Q: The target is the putative retrotransposon hot spot protein (RHS) of Trypanosoma cruzi.

Target sequence: MGAKNLLLIILGSHGALVSRALEQLGLRAFMYGEIVSALLKGLNELSSPERDETQKSVLKVNHQGHPTRTVGLTELENGVTRIPMEYGVLYIPKVENFPLVDGFFFLNSPRNTLVGLQMTTAGAHHTITSTVKQFTECLAAYFEGWDELSRDMSWETIYVQHAASKMITKWQRYDVVNTDIVSEKEKEIAWFWKEKVRQYQVSILSRDF

Starting minibinder: SEERRRLERRLQALYEEMVDLFDRLAQRPPESEEERRRKAIEDARVQPEQQRVFAQIMDVRRRLRQ

Here is the predicted structure of the unmutated complex.
């Protein structure tokens, strides 16, 4: 089964229902270099209103670093056995309500980077403090040595959309659920989201393949 | 119609099956001779199944366009 057949499945749903299973197949498209390089030609940077500078996606610069295998992240159990972080792996959460991303992987070049993938049909994708905090806690719980690994790690989030979806065109802001009470920790997370996380959007289009 | 809904449910199940088949092929590289043998057997089982599921997906989608 090659990349062409995967694309035929994903793209052939034009005008049809977008389903969770198609989104899961869309994540696996990032394991094929010819698909990744073609998709990234249309990658859009979503500029933060609080930041003047733009930055190229690390994945766009190093599409050759795309994952080639999957690892499922299952429930954390007693006797916590953390796993080593690996490059070339698409991590797929297998737990209900995994926060923030549908899948993610790491790149080692040009800089150490977490790439989060979010499959969405909506023209906007709101994120809240507890979701971002939960995601960072999940990473620390799953991966050996996460505090040291993440010290200099950059983050990017890519919103991945089918051509039929309403396109995300603007920075997806971080929302606080209760604006009357904002802790110092919540302020740190909001700042981190604005400062350290770059946002991008890509559409899966038949004309790119 | 009832036939269209049946085909859509069938298609969803086929997509889910395809996801599983992609994941079964994309596992950790084997580290021992025994693991290599087990992976070769598994891959030989999975690859034809992917081809069969792909053909069924295309057939169901063709029927849904009619």

A: None of these binders has been made or tested; structures and binding effects alike are predictions.

Q: The first trial changes the binder by A26P. What is the predicted consequence for binding?

A: Reduced binding. A26, in the loop after helix 1, packs against target M31 and R69 and forms a backbone hydrogen bond with T70. Proline only grazes T68 and R69. Its ring restricts the backbone and leaves no amide hydrogen, which may spoil the fit. The starting design remains the reference.

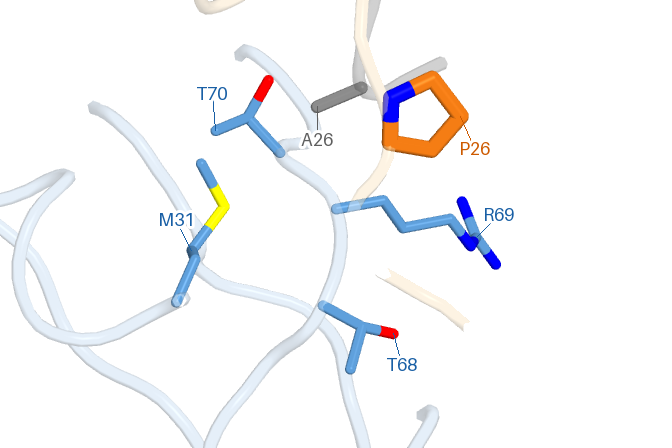
A26P near target M31, T68, R69 and T70, with the old side chain gray, the new one orange and target residues blue. Each close-up shows one of several predicted models, with close polar atoms joined by dashes; the text follows the consensus of the predictions, so the two can differ.

Q: Is V19Q+R28Q predicted to be better, worse or a tie?

A: Much worse, with no reliable binding arrangement. In the reference, V19 on helix 1 rests against target Q24 and L25, while the binder's loop residue R28 pairs with target E86. Losing either the nonpolar contact or the salt bridge could matter. Both changes are dropped.

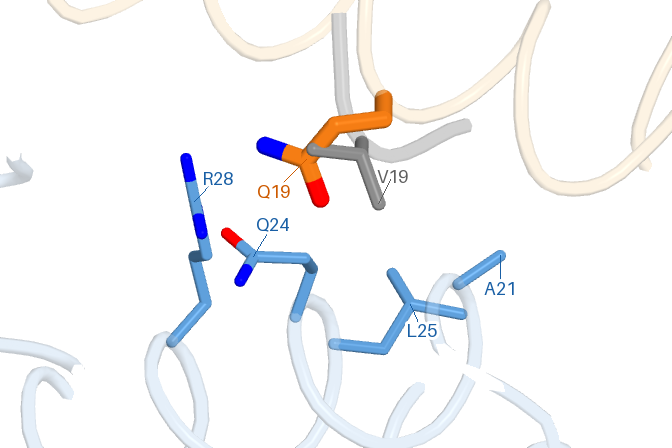
V19Q overlaid on the earlier pose, beside target A21, Q24, L25 and R28.

Q: Is modelled binding worse or better with Q12T+E16D?

A: Worse, so neither stays. On helix 1, Q12 hydrogen-bonds to target S19, whereas threonine merely brushes A21. Position 16 hardly reaches A21 with either acid. The lost bond may contribute, though both new residues also tend to favor helices less.

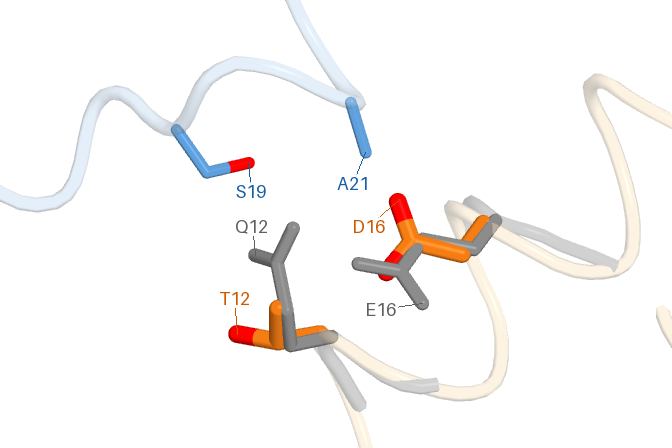
Q12T+E16D beside target S19 and A21.

Q: How is predicted binding affected by M18Q+F54E?

A: Negatively. M18 on helix 1 and F54 on helix 2 both cover target M1 and I9, with M18 also reaching L25, and F54 reaching N5 and L8. The replacements give up I9 and L8, and binder F22 shifts its packing. E54 gains a hydrogen bond to N5, apparently too little to repay the lost hydrophobic cover. The reference stands.

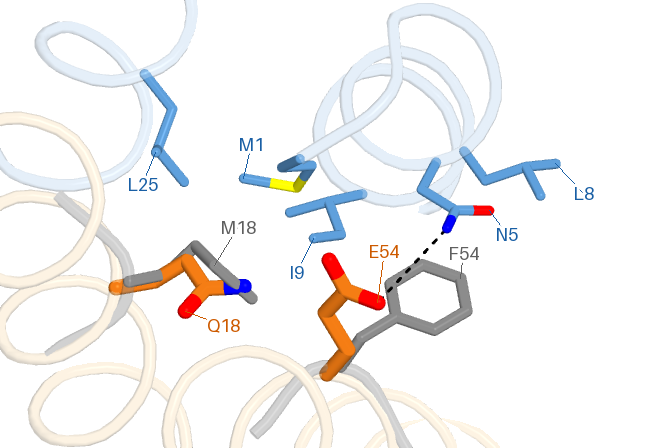
M18Q+F54E among target M1, N5, L8, I9 and L25.

Q: What does Q12I+R28K do to predicted binding?

A: It enhances it, and this becomes the reference. I12 only skims target S19 and A21, so the hydrogen bond to S19 is dispensable here. Binder R28 pairs with target E86 but lies near the like-charged R69; lysine loses the salt bridge and packs against R69. Repulsion may ease, although lysine is also positive, and neither change can be credited alone.

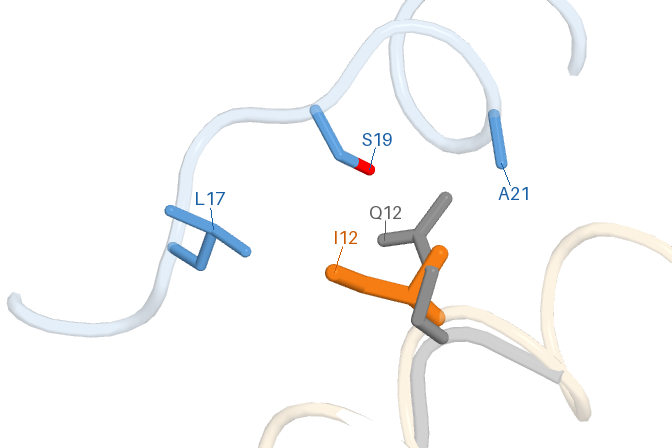
Q12I beside target L17, S19 and A21.

Q: Better, worse or tie: what is the prediction for Q50Y?

A: Worse. Q50, on helix 2, lies against target M1. Tyrosine moves to A3 and L6, while binder F22 loses its own contact with L6. The bulky ring may compete with an existing contact. Glutamine stays.

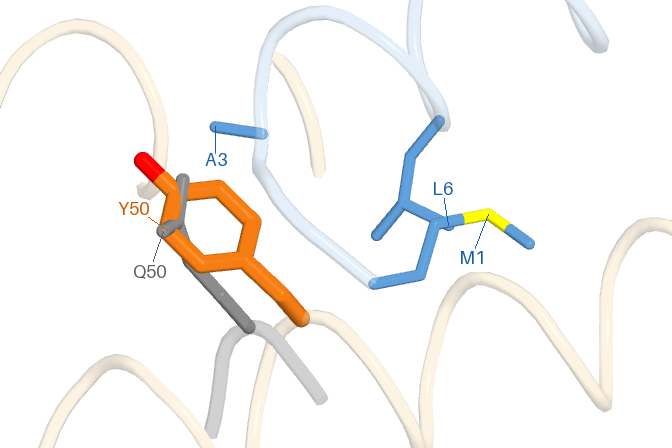
Q50Y near target M1, A3 and L6.

Q: Is binding expected to be worse or better with D23G+I57F?

A: Far worse, and no dependable pose emerges. In the reference, D23 on helix 1 forms salt bridges with target R28 and K94 and touches T70, while I57 on helix 2 meets I9. Glycine removes the charge and may loosen the helix; phenylalanine may crowd I9. Either could be responsible, and both are discarded.

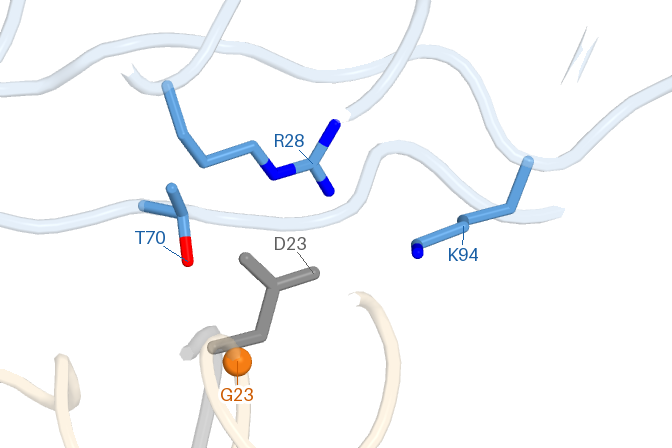
D23G overlaid on the earlier pose, near target R28, T70 and K94.

Q: How does V19Y+F22L affect modelled binding?

A: Very negatively, and the binder sits differently. F22, on helix 1, originally packs against target M1, L6, L25 and Y32; leucine meets A3, K4 and Y32. Y19 leaves Q24, spreads across L7, L25, R28, A29 and Y32, and hydrogen-bonds to the target backbone. Tyrosine may be too large for valine's place, though the pair leaves that uncertain. Neither is kept.

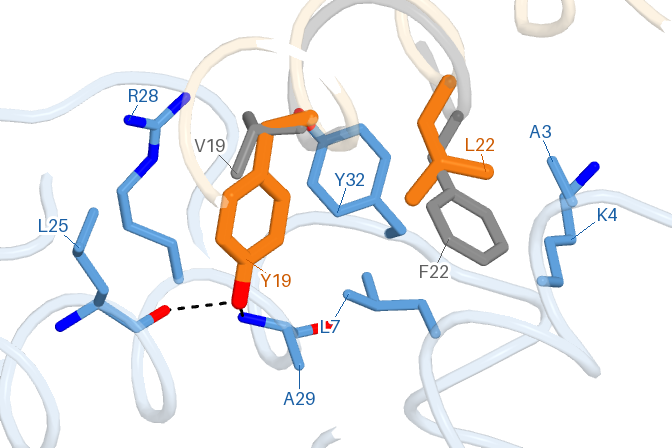
V19Y+F22L with the old binder overlaid on the new pose, near target A3, K4, L7, L25, R28, A29 and Y32.

Q: What is the expected consequence of M18R?

A: Greatly reduced binding, without a trustworthy pose. Methionine fits among target M1, I9 and L25, where arginine would probably bury a charge with no partner. M18 stays.

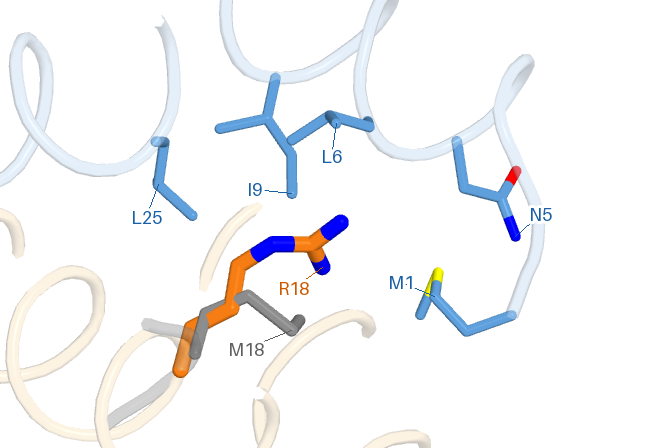
M18R overlaid on the earlier pose, among target M1, N5, L6, I9 and L25.

Q: Does Y15R come out better, worse or tied in the predictions?

A: Much worse, and the binder finds no convincing placement. Y15, on helix 1, packs into target I9, A21, L22 and L25. That nonpolar patch likely suits an aromatic ring far more than a charged group, so tyrosine is retained.

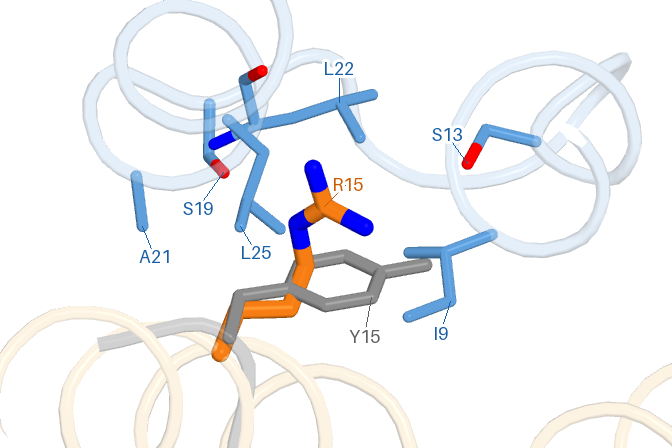
Y15R overlaid on the earlier pose, among target I9, S13, S19, A21, L22 and L25.

Q: Is predicted binding worse or better with K28E+Q50R?

A: Neither; it is about the same. Binder E28 forms a salt bridge with target R69 but sits near the negative E86, so one effect may offset the other. R50 gives up target M1 and only brushes G2 and Y32, while binder Q51 gains a hydrogen bond to N5. The reference is unchanged.

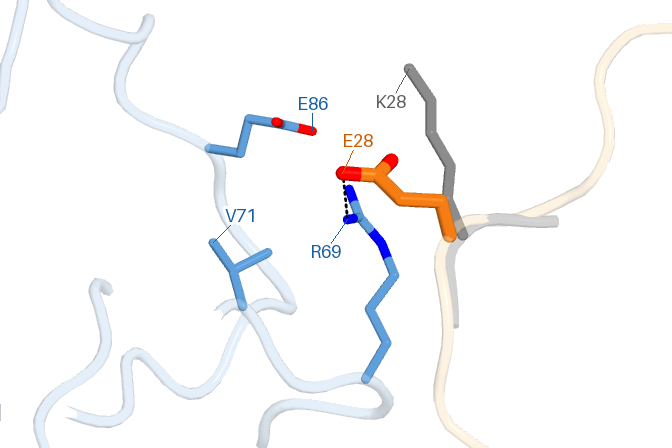
K28E near target R69, V71 and E86.

Q: How is computed binding affected by R61Q?

A: Positively, making this the new reference. On helix 2, arginine hydrogen-bonds to the backbone of target L8, I9 and G12. Glutamine keeps the I9 bond and the packing against G12. A shorter, neutral side chain may cost less to settle there, but the contacts alone don't explain the gain.

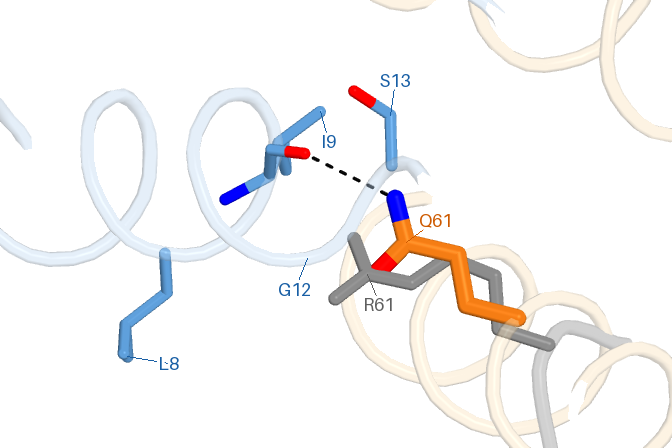
R61Q beside target L8, I9, G12 and S13.

Q: What is the predicted effect of V19H on binding?

A: A large reduction. Histidine hydrogen-bonds to target Q24 and R28 but loses valine's packing against L25. Nearby, binder F22, D23 and A26 lose packing against target Y32, T70 and M31, respectively. Together with the glutamine and tyrosine trials, this suggests position 19 needs something small and nonpolar. Valine stays.

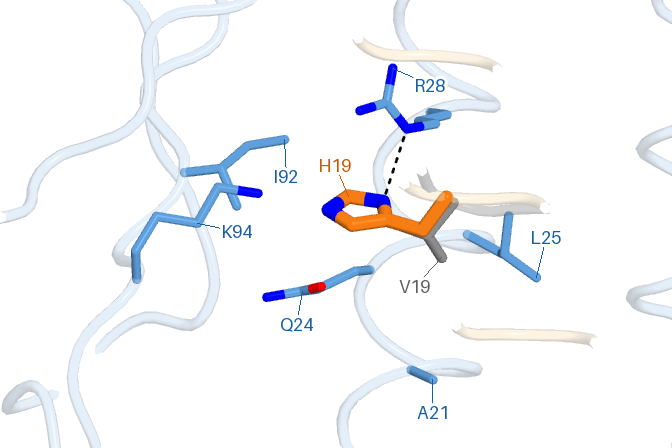
V19H near target A21, Q24, L25, R28, I92 and K94.

Q: Is F22L+Q61R modelled as better, worse or a tie?

A: Roughly a tie, so the reference holds. Position 22 trades target G2, L6, L25 and Y32 for R28, and R61 regains its backbone bonds to L8 and G12. Since arginine does less well than glutamine in the single change, leucine may be compensating. Its tolerance here also points toward V19Y as the trouble in the earlier pair.

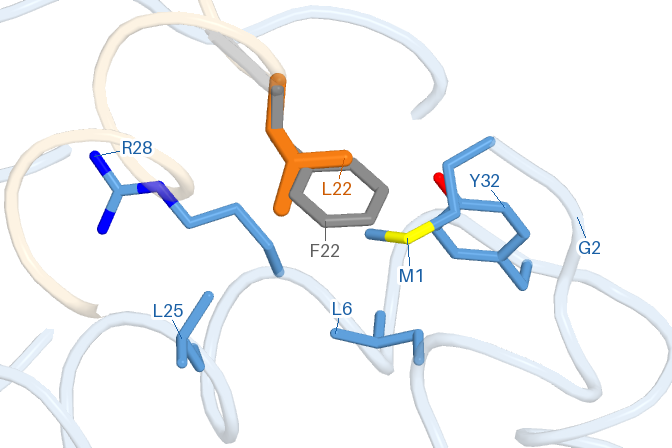
F22L among target M1, G2, L6, L25, R28 and Y32.

Q: Is binding expected to be worse or better with A26S?

A: Neither, to any real degree. Serine still packs against target M31 and R69, though the backbone bond to T70 disappears. Proline's cost may therefore come more from its shape and lost packing than from that bond. Alanine remains.

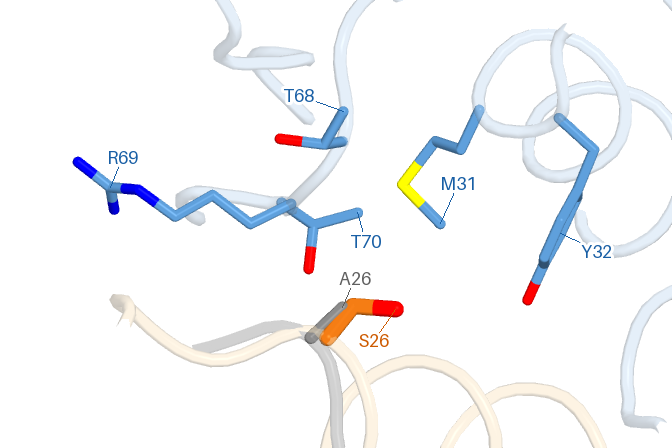
A26S near target M31, Y32, T68, R69 and T70.

Q: How does F22I+P48A affect predicted binding?

A: Positively, and both changes are kept. Like leucine, I22 leaves target G2, L6, L25 and Y32 for R28. Binder M18 gains packing against target M1, V19 reaches R28, and Q27 hydrogen-bonds to T70. Position 48 makes no consistent target contact with either residue, though alanine could steady helix 2. The gain may come from either change or both.

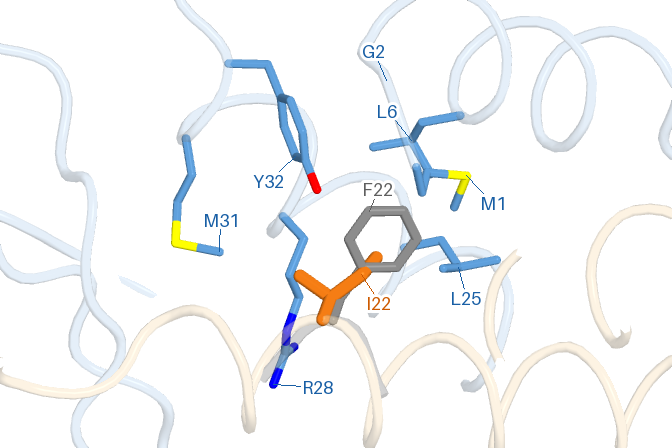
F22I among target M1, G2, L6, L25, R28, M31 and Y32.

Q: Which design is best overall?

A: The one carrying Q12I+F22I+R28K+P48A+R61Q. It is predicted to bind far better than the start, with a confidently modelled interface.

Final sequence: SEERRRLERRLIALYEEMVDLIDRLAQKPPESEEERRRKAIEDARVQAEQQRVFAQIMDVQRRLRQ

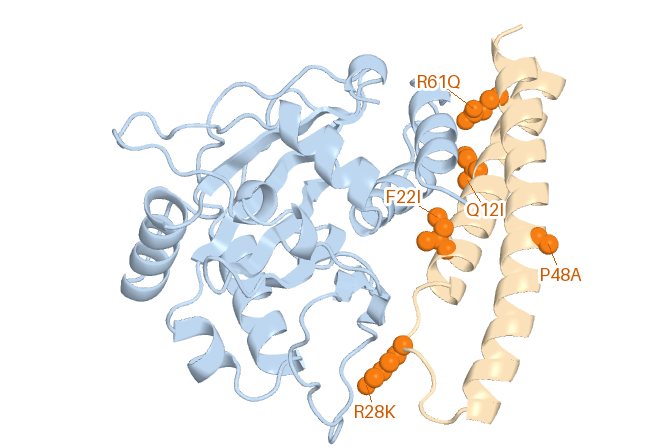
The final complex, with the target pale blue, the binder pale orange and side chains that differ from the start as orange spheres.

Q: What does this target want from a binder?

A: The predictions favor hydrophobic cover over the target's M1, L8, I9, A21, L22 and L25. The binder supplies it with aromatic Y15, flexible M18 and compact V19 on helix 1, joined by F54, I57 and M58 on helix 2. Position 22 needs no ring, and isoleucine against target R28 serves well.

Around that core, the favored design has acidic D23 paired with target R28, a small residue at 26 against M31 and R69, lysine at 28 alongside R69, and glutamines at 27, 50 and 61 hydrogen-bonding to target T70, M1 and I9, respectively.

The predictions argue against arginine at binder positions 15 and 18, larger or polar residues at 19, proline at 26 and tyrosine at 50. Removing the acid at 23 or the ring at 54 also looks risky, though each is tried only alongside another change. Extra hydrogen bonds do not appear to make up for lost nonpolar packing in the core.